A binder for this site on phosphoglycolate phosphatase from Gammaproteobacteria has to deal with mixed chemistry. Aliphatic and aromatic side chains lie among acidic, basic and amide groups, spread over helices and nearby loops. Covering the nonpolar surface releases ordered water, but any polar group covered along with it loses its solvation and needs a new partner. The starting binder is a helical miniprotein of 79 residues. All structures and binding outcomes described here are computational estimates, and none has been measured.

Target sequence: MKGDIGMHPLLDGIRLVAFDLDGTLVDSVPDLAAAVDDALGDLEMPAPGERKVRDWVGNGSMVLIERALRDTQGRDADPELCRQAHDRFLVHYAQRPCSATRLYPGVREALDALRGTGRILVLVTNKPEAFIAPILEHFELGGHFSLCLGGDSLVRRKPDPLPLTHAAERFAVPPSSCLMVGDSRHDIAAGRAAGFRTLAVPYGYNHGEPVAASGPDGVVESLKELV

Starting binder sequence: MTLVEEAIEAFEKALREGTPETRKFLDIYLMAVNLGMSEETRERARELIEVVSNVEDLRAVERELYELLEEIDRERRAQ

In silico complex, binder last:
């Protein structure tokens, strides 16, 4: 296609690109950490702080809270405490989901360019669906994605391939013409299981491990390298 | 106080005062109670929340909101 001159080789034959949100498009940890700190504060527990929370992001908000409670208590919290803390987290995070959240460098440019090629862009995150629209509106990215799936949008979430196979089926694109872009092993696992090509960025949140160890088909230091 | 009880308080405050601030708090609590529900409950809640966001007078949806919150309370207690 004439519009693909200069694009990264991993885009060859790709018609649909799925993106993770947290750690791939946006650095959301400052706002997530503030909400975790406030939620535990409501329960009279010590605030973990941003450095610890950064290692816990990417597997959904309940897992984030479970990790925070385990860190504070030195053992797994019972289900009622997890639910209570998670309820508090959701209220706090919903009040200010974008106060300190930033786009990573090169993201807007890459999304604009990929959209201009006629490729279908979709968002697939483990973040609860209700938080997606406010974040995208804040960055004026609401028009870039043809489908947005949160962690509660379907019966299974990443690393399960369902959100990716669902997106491919929705737009009638074979998985071999789809790319998953993410920052964590969960993204790479979901993409591989769905039959998608996989691209990793190393700057996000992978629980203290290099994402390249998960065997993505490629790694870029910035999404700007795609375009 | 449970999250559902807080949601009811937010709704009653929005009914009384009718300000953009009280409706924003209601939206926050409705979103928060929706998580962890069955797929069927989440879809109905999503639909009702959209209607709530667009109605000028919350009294038009008052019964539906109380029924939804009561159902959510039952599901949360059954978990």

In the starting model, binder helix 2 lays I28, Y29, M31 and A32 across a target patch formed by L90, V91, A94, Q95, A130 and F131, with binder L35 following in the next loop. Around this patch, binder E6, R46 and R76 form salt bridges with target R88, E129 and D87, respectively. Each variant is made from the best design so far and compared with it.

The change F25->M, in binder helix 2, is predicted to be beneficial. The phenylalanine only grazes target Q95, whereas the methionine settles against it. A flexible, unbranched side chain can probably follow the shape of the glutamine more easily than a rigid ring can. M25 is carried forward.

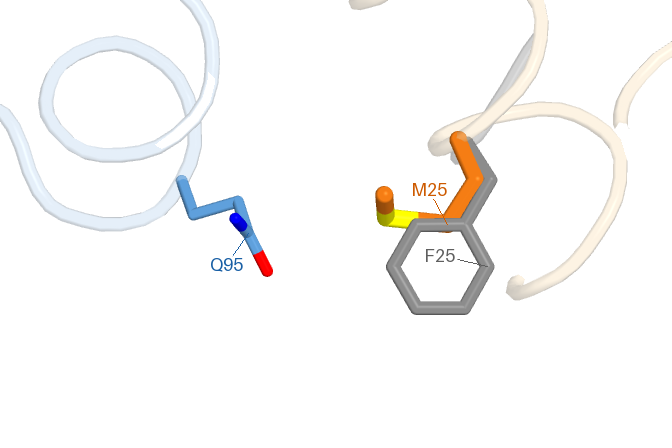
F25->M beside target Q95, with the old side chain in gray, the new one in orange and the target in blue. Each close-up shows one of several predicted models, with close polar atoms joined by dashes; the discussion ignores those that don't recur across predictions.

With L3->K in helix 1 and R42->L in helix 3, predicted binding is sharply reduced. Beforehand, binder L3 rests against target D87, and binder R42 makes marginal contact with target D152. The variant cannot be placed reliably on the target, so there are no new contacts to inspect. A lysine near an aspartate looks attractive, but it replaces a nonpolar contact, while the other change removes a positive charge near an acidic loop residue. Either could be responsible, and neither is kept.

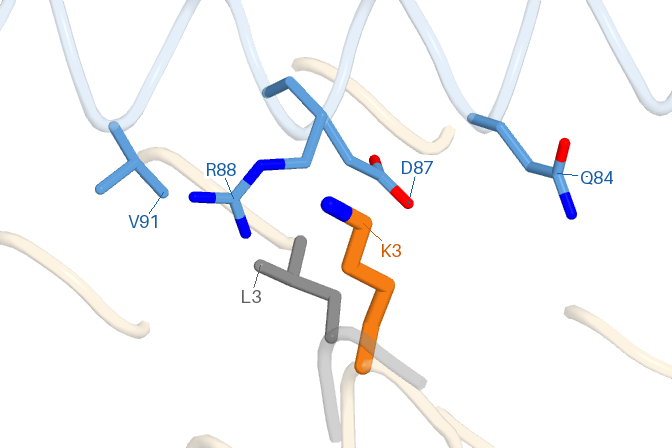
L3->K with target Q84, D87, R88 and V91, the variant superimposed on the earlier design's pose.

Y29->F, in helix 2, is predicted to be strongly deleterious. The tyrosine lies against target V91, and with phenylalanine the binding arrangement becomes uncertain. The ring is retained and only the hydroxyl goes, so the contact with valine does not explain a loss this large. Even a conservative substitution can matter, and Y29 stays.

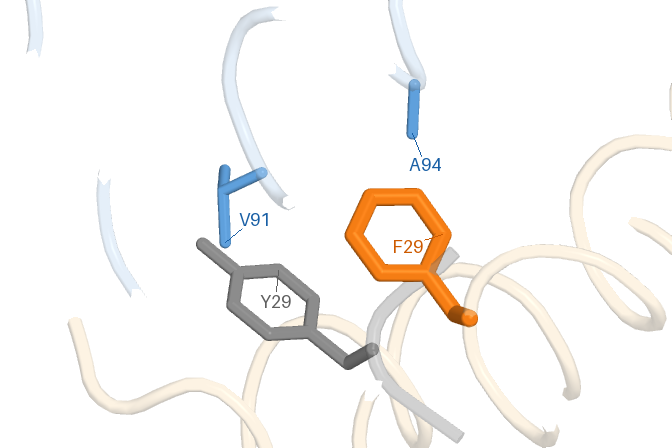
Y29->F shown with target V91 and A94.

The variant carrying E6->Y in helix 1 underperforms by a wide margin in silico. Binder E6 forms a salt bridge with target R88, and no dependable complex emerges once it is replaced. Tyrosine can in principle stack against an arginine, but it cannot supply the opposite charge, which is probably what glutamate contributes here. The change is dropped.

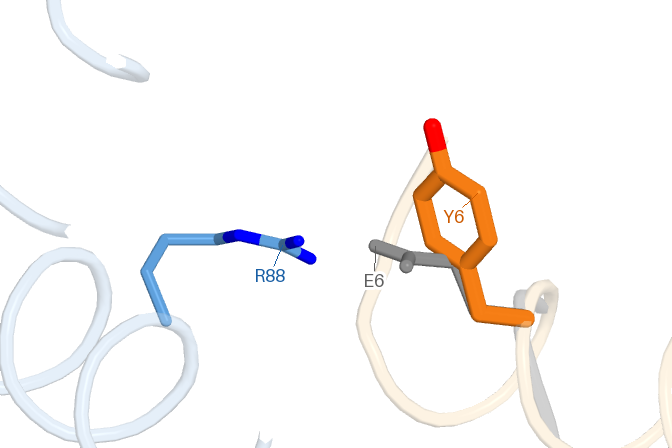
E6->Y near target R88, with the variant overlaid on the earlier design's pose.

I28->K, in helix 2, is predicted to be very harmful. The isoleucine touches target V91, A94 and Q95, while the lysine variant has no well-defined position on the target. This largely nonpolar spot offers no acidic partner, so the likely problem is the cost of stripping water from a charged amine with little in return. The lysine is not adopted.

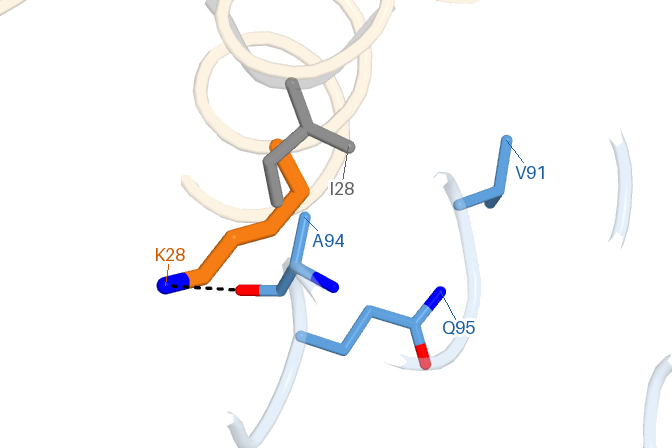
I28->K facing target V91, A94 and Q95.

When Y29->K in helix 2 is combined with R76->D in helix 4, the modelled interface deteriorates severely, leaving no trustworthy geometry. The first change takes the aromatic ring away from target V91. The second replaces the salt bridge to target D87 with a potential repulsion between carboxylates. Both are plausible liabilities, but their shares cannot be separated, and both are discarded.

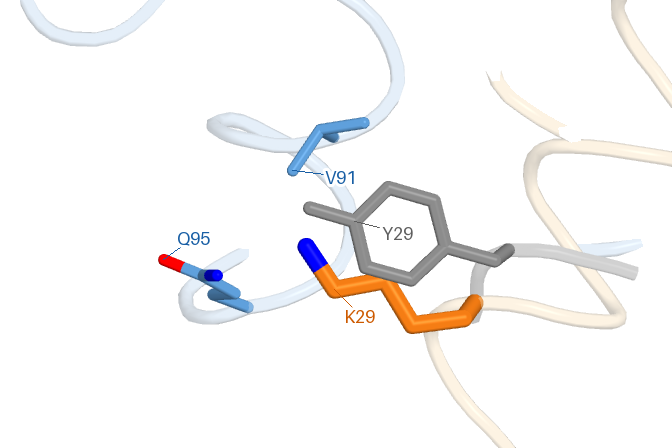
Y29->K shown with target V91 and Q95.

R76->M on its own is predicted to be deleterious. Binder R76 has mixed surroundings: it pairs with target D87 but also lies against target R83, which has the same charge. Methionine would remove that repulsion while keeping a long side chain, yet the variant's placement is uncertain. This suggests that the salt bridge is worth more than the neighbouring positive charge costs, a reading also consistent with the aspartate variant. R76 is retained.

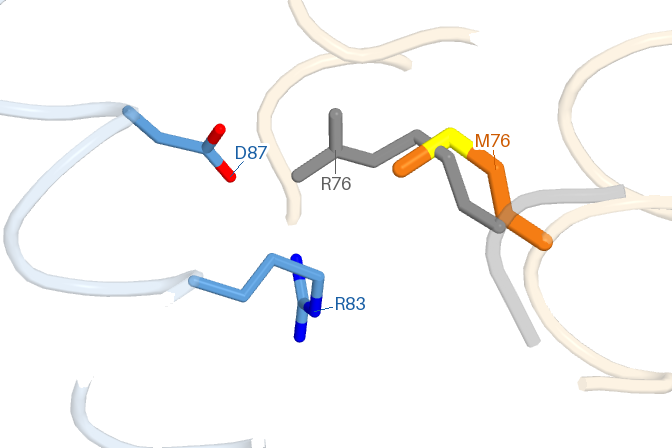
R76->M next to target R83 and D87.

Pairing E6->L in helix 1 with L35->S in the loop after helix 2 greatly reduces predicted binding. In the best design so far, binder E6 pairs with target R88, and binder L35 nestles against target L90 and P128. The variant gives no credible bound arrangement. Leucine cannot form the salt bridge, and a small polar serine is a poor substitute on a nonpolar surface, so the loss may come from either site or both. Neither change goes forward.

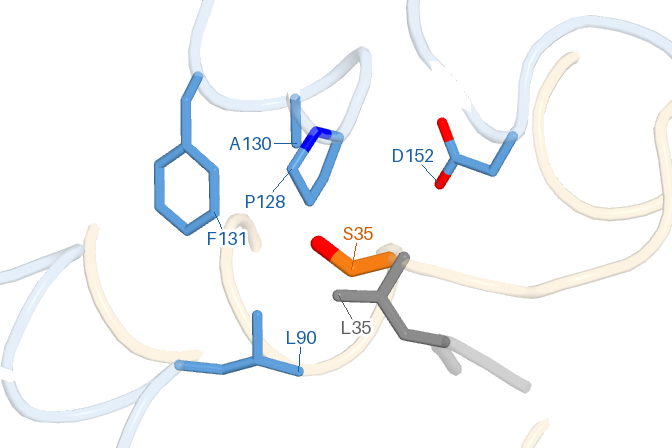
L35->S among target L90, P128, A130, F131 and D152.

With D27->K in helix 2 and S53->K in helix 3, predicted binding is greatly improved. Binder S53 has no persistent contact with the target, but the longer, positively charged K53 reaches target E137 and forms a salt bridge. Position 27 has no lasting partner on the target before or after. Elsewhere, binder A32 gains contact with target V91, the backbone of binder G36 hydrogen-bonds to target D152, and binder R42 comes against target E129, while binder M31 loses touch with target A130.

The new salt bridge is the most direct explanation, although both changes make the binder more positive, which may suit the acidic side of the site. Neither is tested alone, so the credit belongs to the pair. K27 and K53 join M25 in the best design so far.

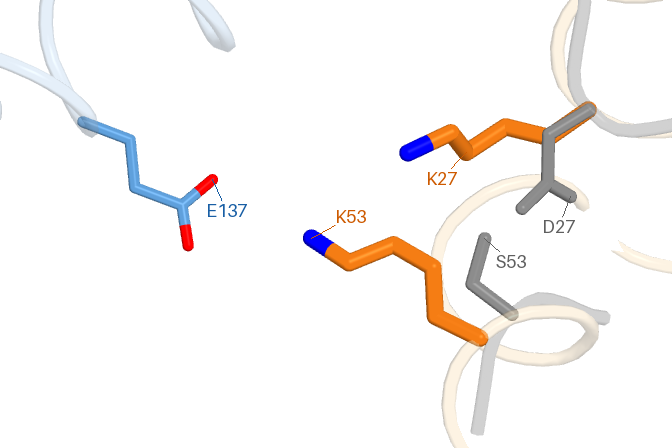
S53->K and D27->K with target E137, the old binder superimposed on the new pose.

I28->A, in helix 2, is predicted to be strongly beneficial. Alanine gives up the isoleucine's contact with target V91 but still meets A94 and Q95. Its neighbours gain: binder K24 and M25 now both lie against target Q95, and binder M31 recovers target A130, although binder R42 no longer presses against target S153. The smaller side chain seems to let helix 2 seat more snugly, so that less contact at one position buys a better fit along the helix. A28 is carried forward.

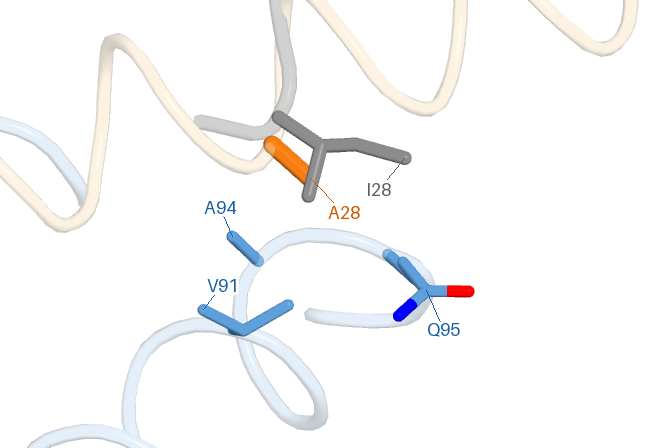
I28->A facing target V91, A94 and Q95.

After M31->I, also in helix 2, the modelled interface deteriorates markedly. The methionine spans target A94, A130, F131 and P134, linking the two helical segments of the site. Isoleucine keeps the other contacts but loses P134. Both residues are hydrophobic, so shape is the likely difference: isoleucine branches next to the backbone and has less reach and flexibility. M31 stays.

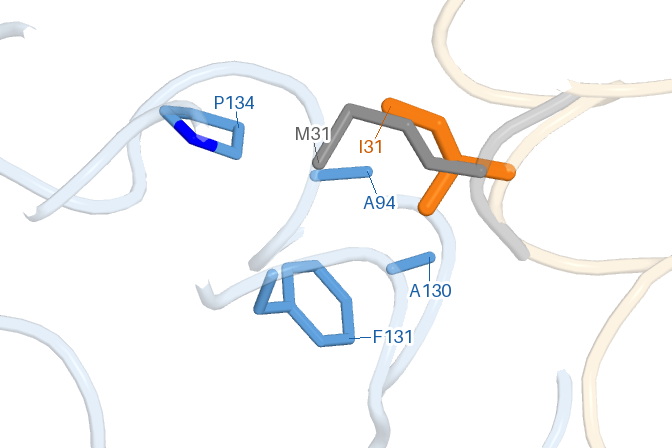
M31->I among target A94, A130, F131 and P134.

E6->Y, now made in the design containing K27, A28 and K53, is predicted to be harmful. This time the complex can be inspected. The salt bridge with target R88 disappears, and the new tyrosine finds no consistent contact of its own. Binder Y29 picks up a hydrogen bond to R88, which apparently does not make up for the charge pair. Glutamate is thus preferred in both backgrounds and is kept.

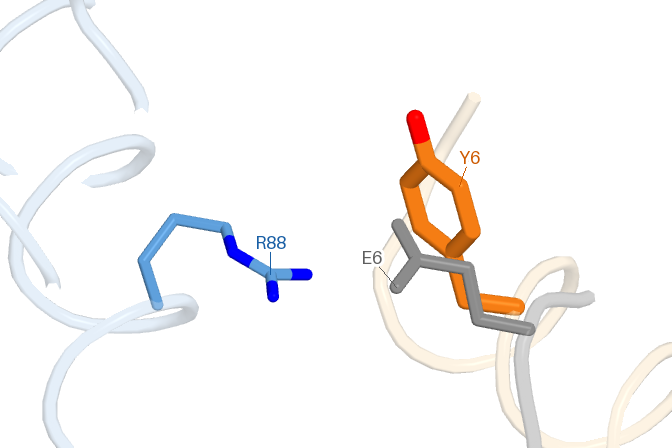
E6->Y beside target R88.

The variant combining A28->V and A32->M in helix 2 underperforms in silico. Binder position 28 leaves target A94 and Q95 for F131, while position 32 keeps target L90 but trades V91 for A94 and F131. The binder as a whole moves. Its K24 and M25 leave target Q95, the former for a salt bridge with E137 and the latter for A94, and target V91 now meets binder E6 instead of Y29. Added bulk on the contact face probably forces this different register, though the effect cannot be assigned to either change alone. Both alanines are retained.

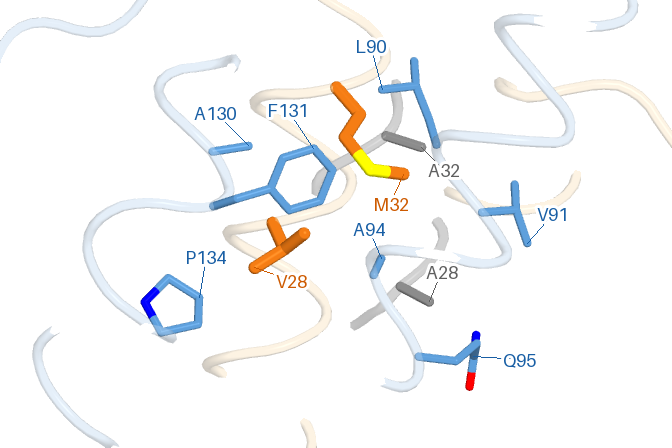
A32->M and A28->V with target L90, V91, A94, Q95, A130, F131 and P134.

A28->L alone is predicted to be highly deleterious. Leucine touches target A94 and Q95 just as alanine does, and the damage appears among its neighbours: binder K24 and M25 lose target Q95, and binder M31 loses target A94. This nearly mirrors I28->A and supports the inference that a large residue here props the helix away from the surface. The earlier lysine may therefore have suffered from its size as well as its charge. A28 stays.

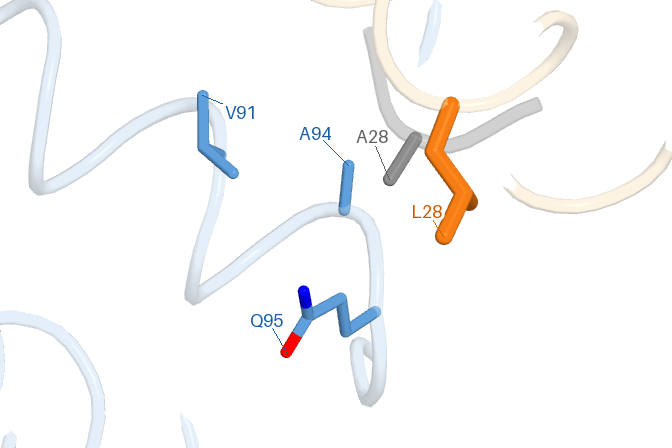
A28->L facing target V91, A94 and Q95.

With G36->Y, in the loop after helix 2, predicted binding is reduced. The glycine's backbone hydrogen bond to target D152 gives way to a hydrogen bond from the tyrosine to target D87. Binder N34 gains contact with target A130, and binder R42 exchanges close packing against D152 for a salt bridge with it, but binder L35 comes away from target L90 and P128. Glycine may allow a loop shape that keeps this leucine seated, and the new contacts do not seem to repay its displacement. The change is not kept.

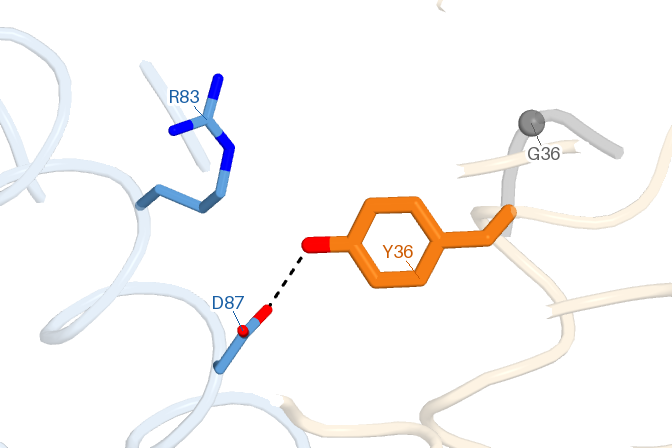
G36->Y with target R83 and D87, the old binder overlaid on the new pose.

The best design overall carries F25->M, D27->K, I28->A and S53->K. It far outperforms the starting design in silico, and its interface is predicted with confidence.

Final binder sequence: MTLVEEAIEAFEKALREGTPETRKMLKAYLMAVNLGMSEETRERARELIEVVKNVEDLRAVERELYELLEEIDRERRAQ

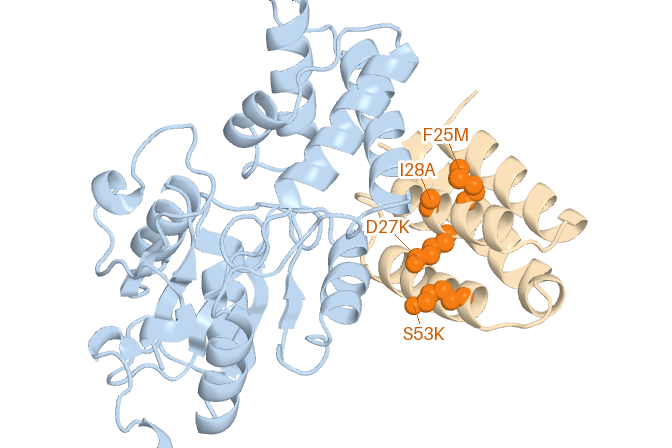
The whole final complex, with the target in pale blue, the binder in pale orange and the side chains that differ from the start as orange spheres.

The predictions favor a binder whose helix 2 fits closely over the target surface running from L90 to Q95 and across to A130, F131 and P134. That means alanine at binder position 28, probably a small residue at 32 as well, flexible methionines at 25 and 31, and tyrosine at 29 against target V91. In the following loop, they favor glycine at 36 for its backbone hydrogen bond to target D152 and, on less direct evidence, leucine at 35 to cover target L90 and P128.

Around this core, the predictions favor complementary charges: binder E6 against target R88, binder R76 against target D87, and binder K53, tested only together with K27, against target E137. Binder R42 is never changed alone, but in the final model it pairs with target E129 and hydrogen-bonds to the backbone of target D152 and S153. The changes to avoid are bulk or charge at position 28, a shorter branched side chain at 31, loss of the hydroxyl at 29, a large ring at 36, and uncharged replacements for the salt-bridging residues at 6 and 76.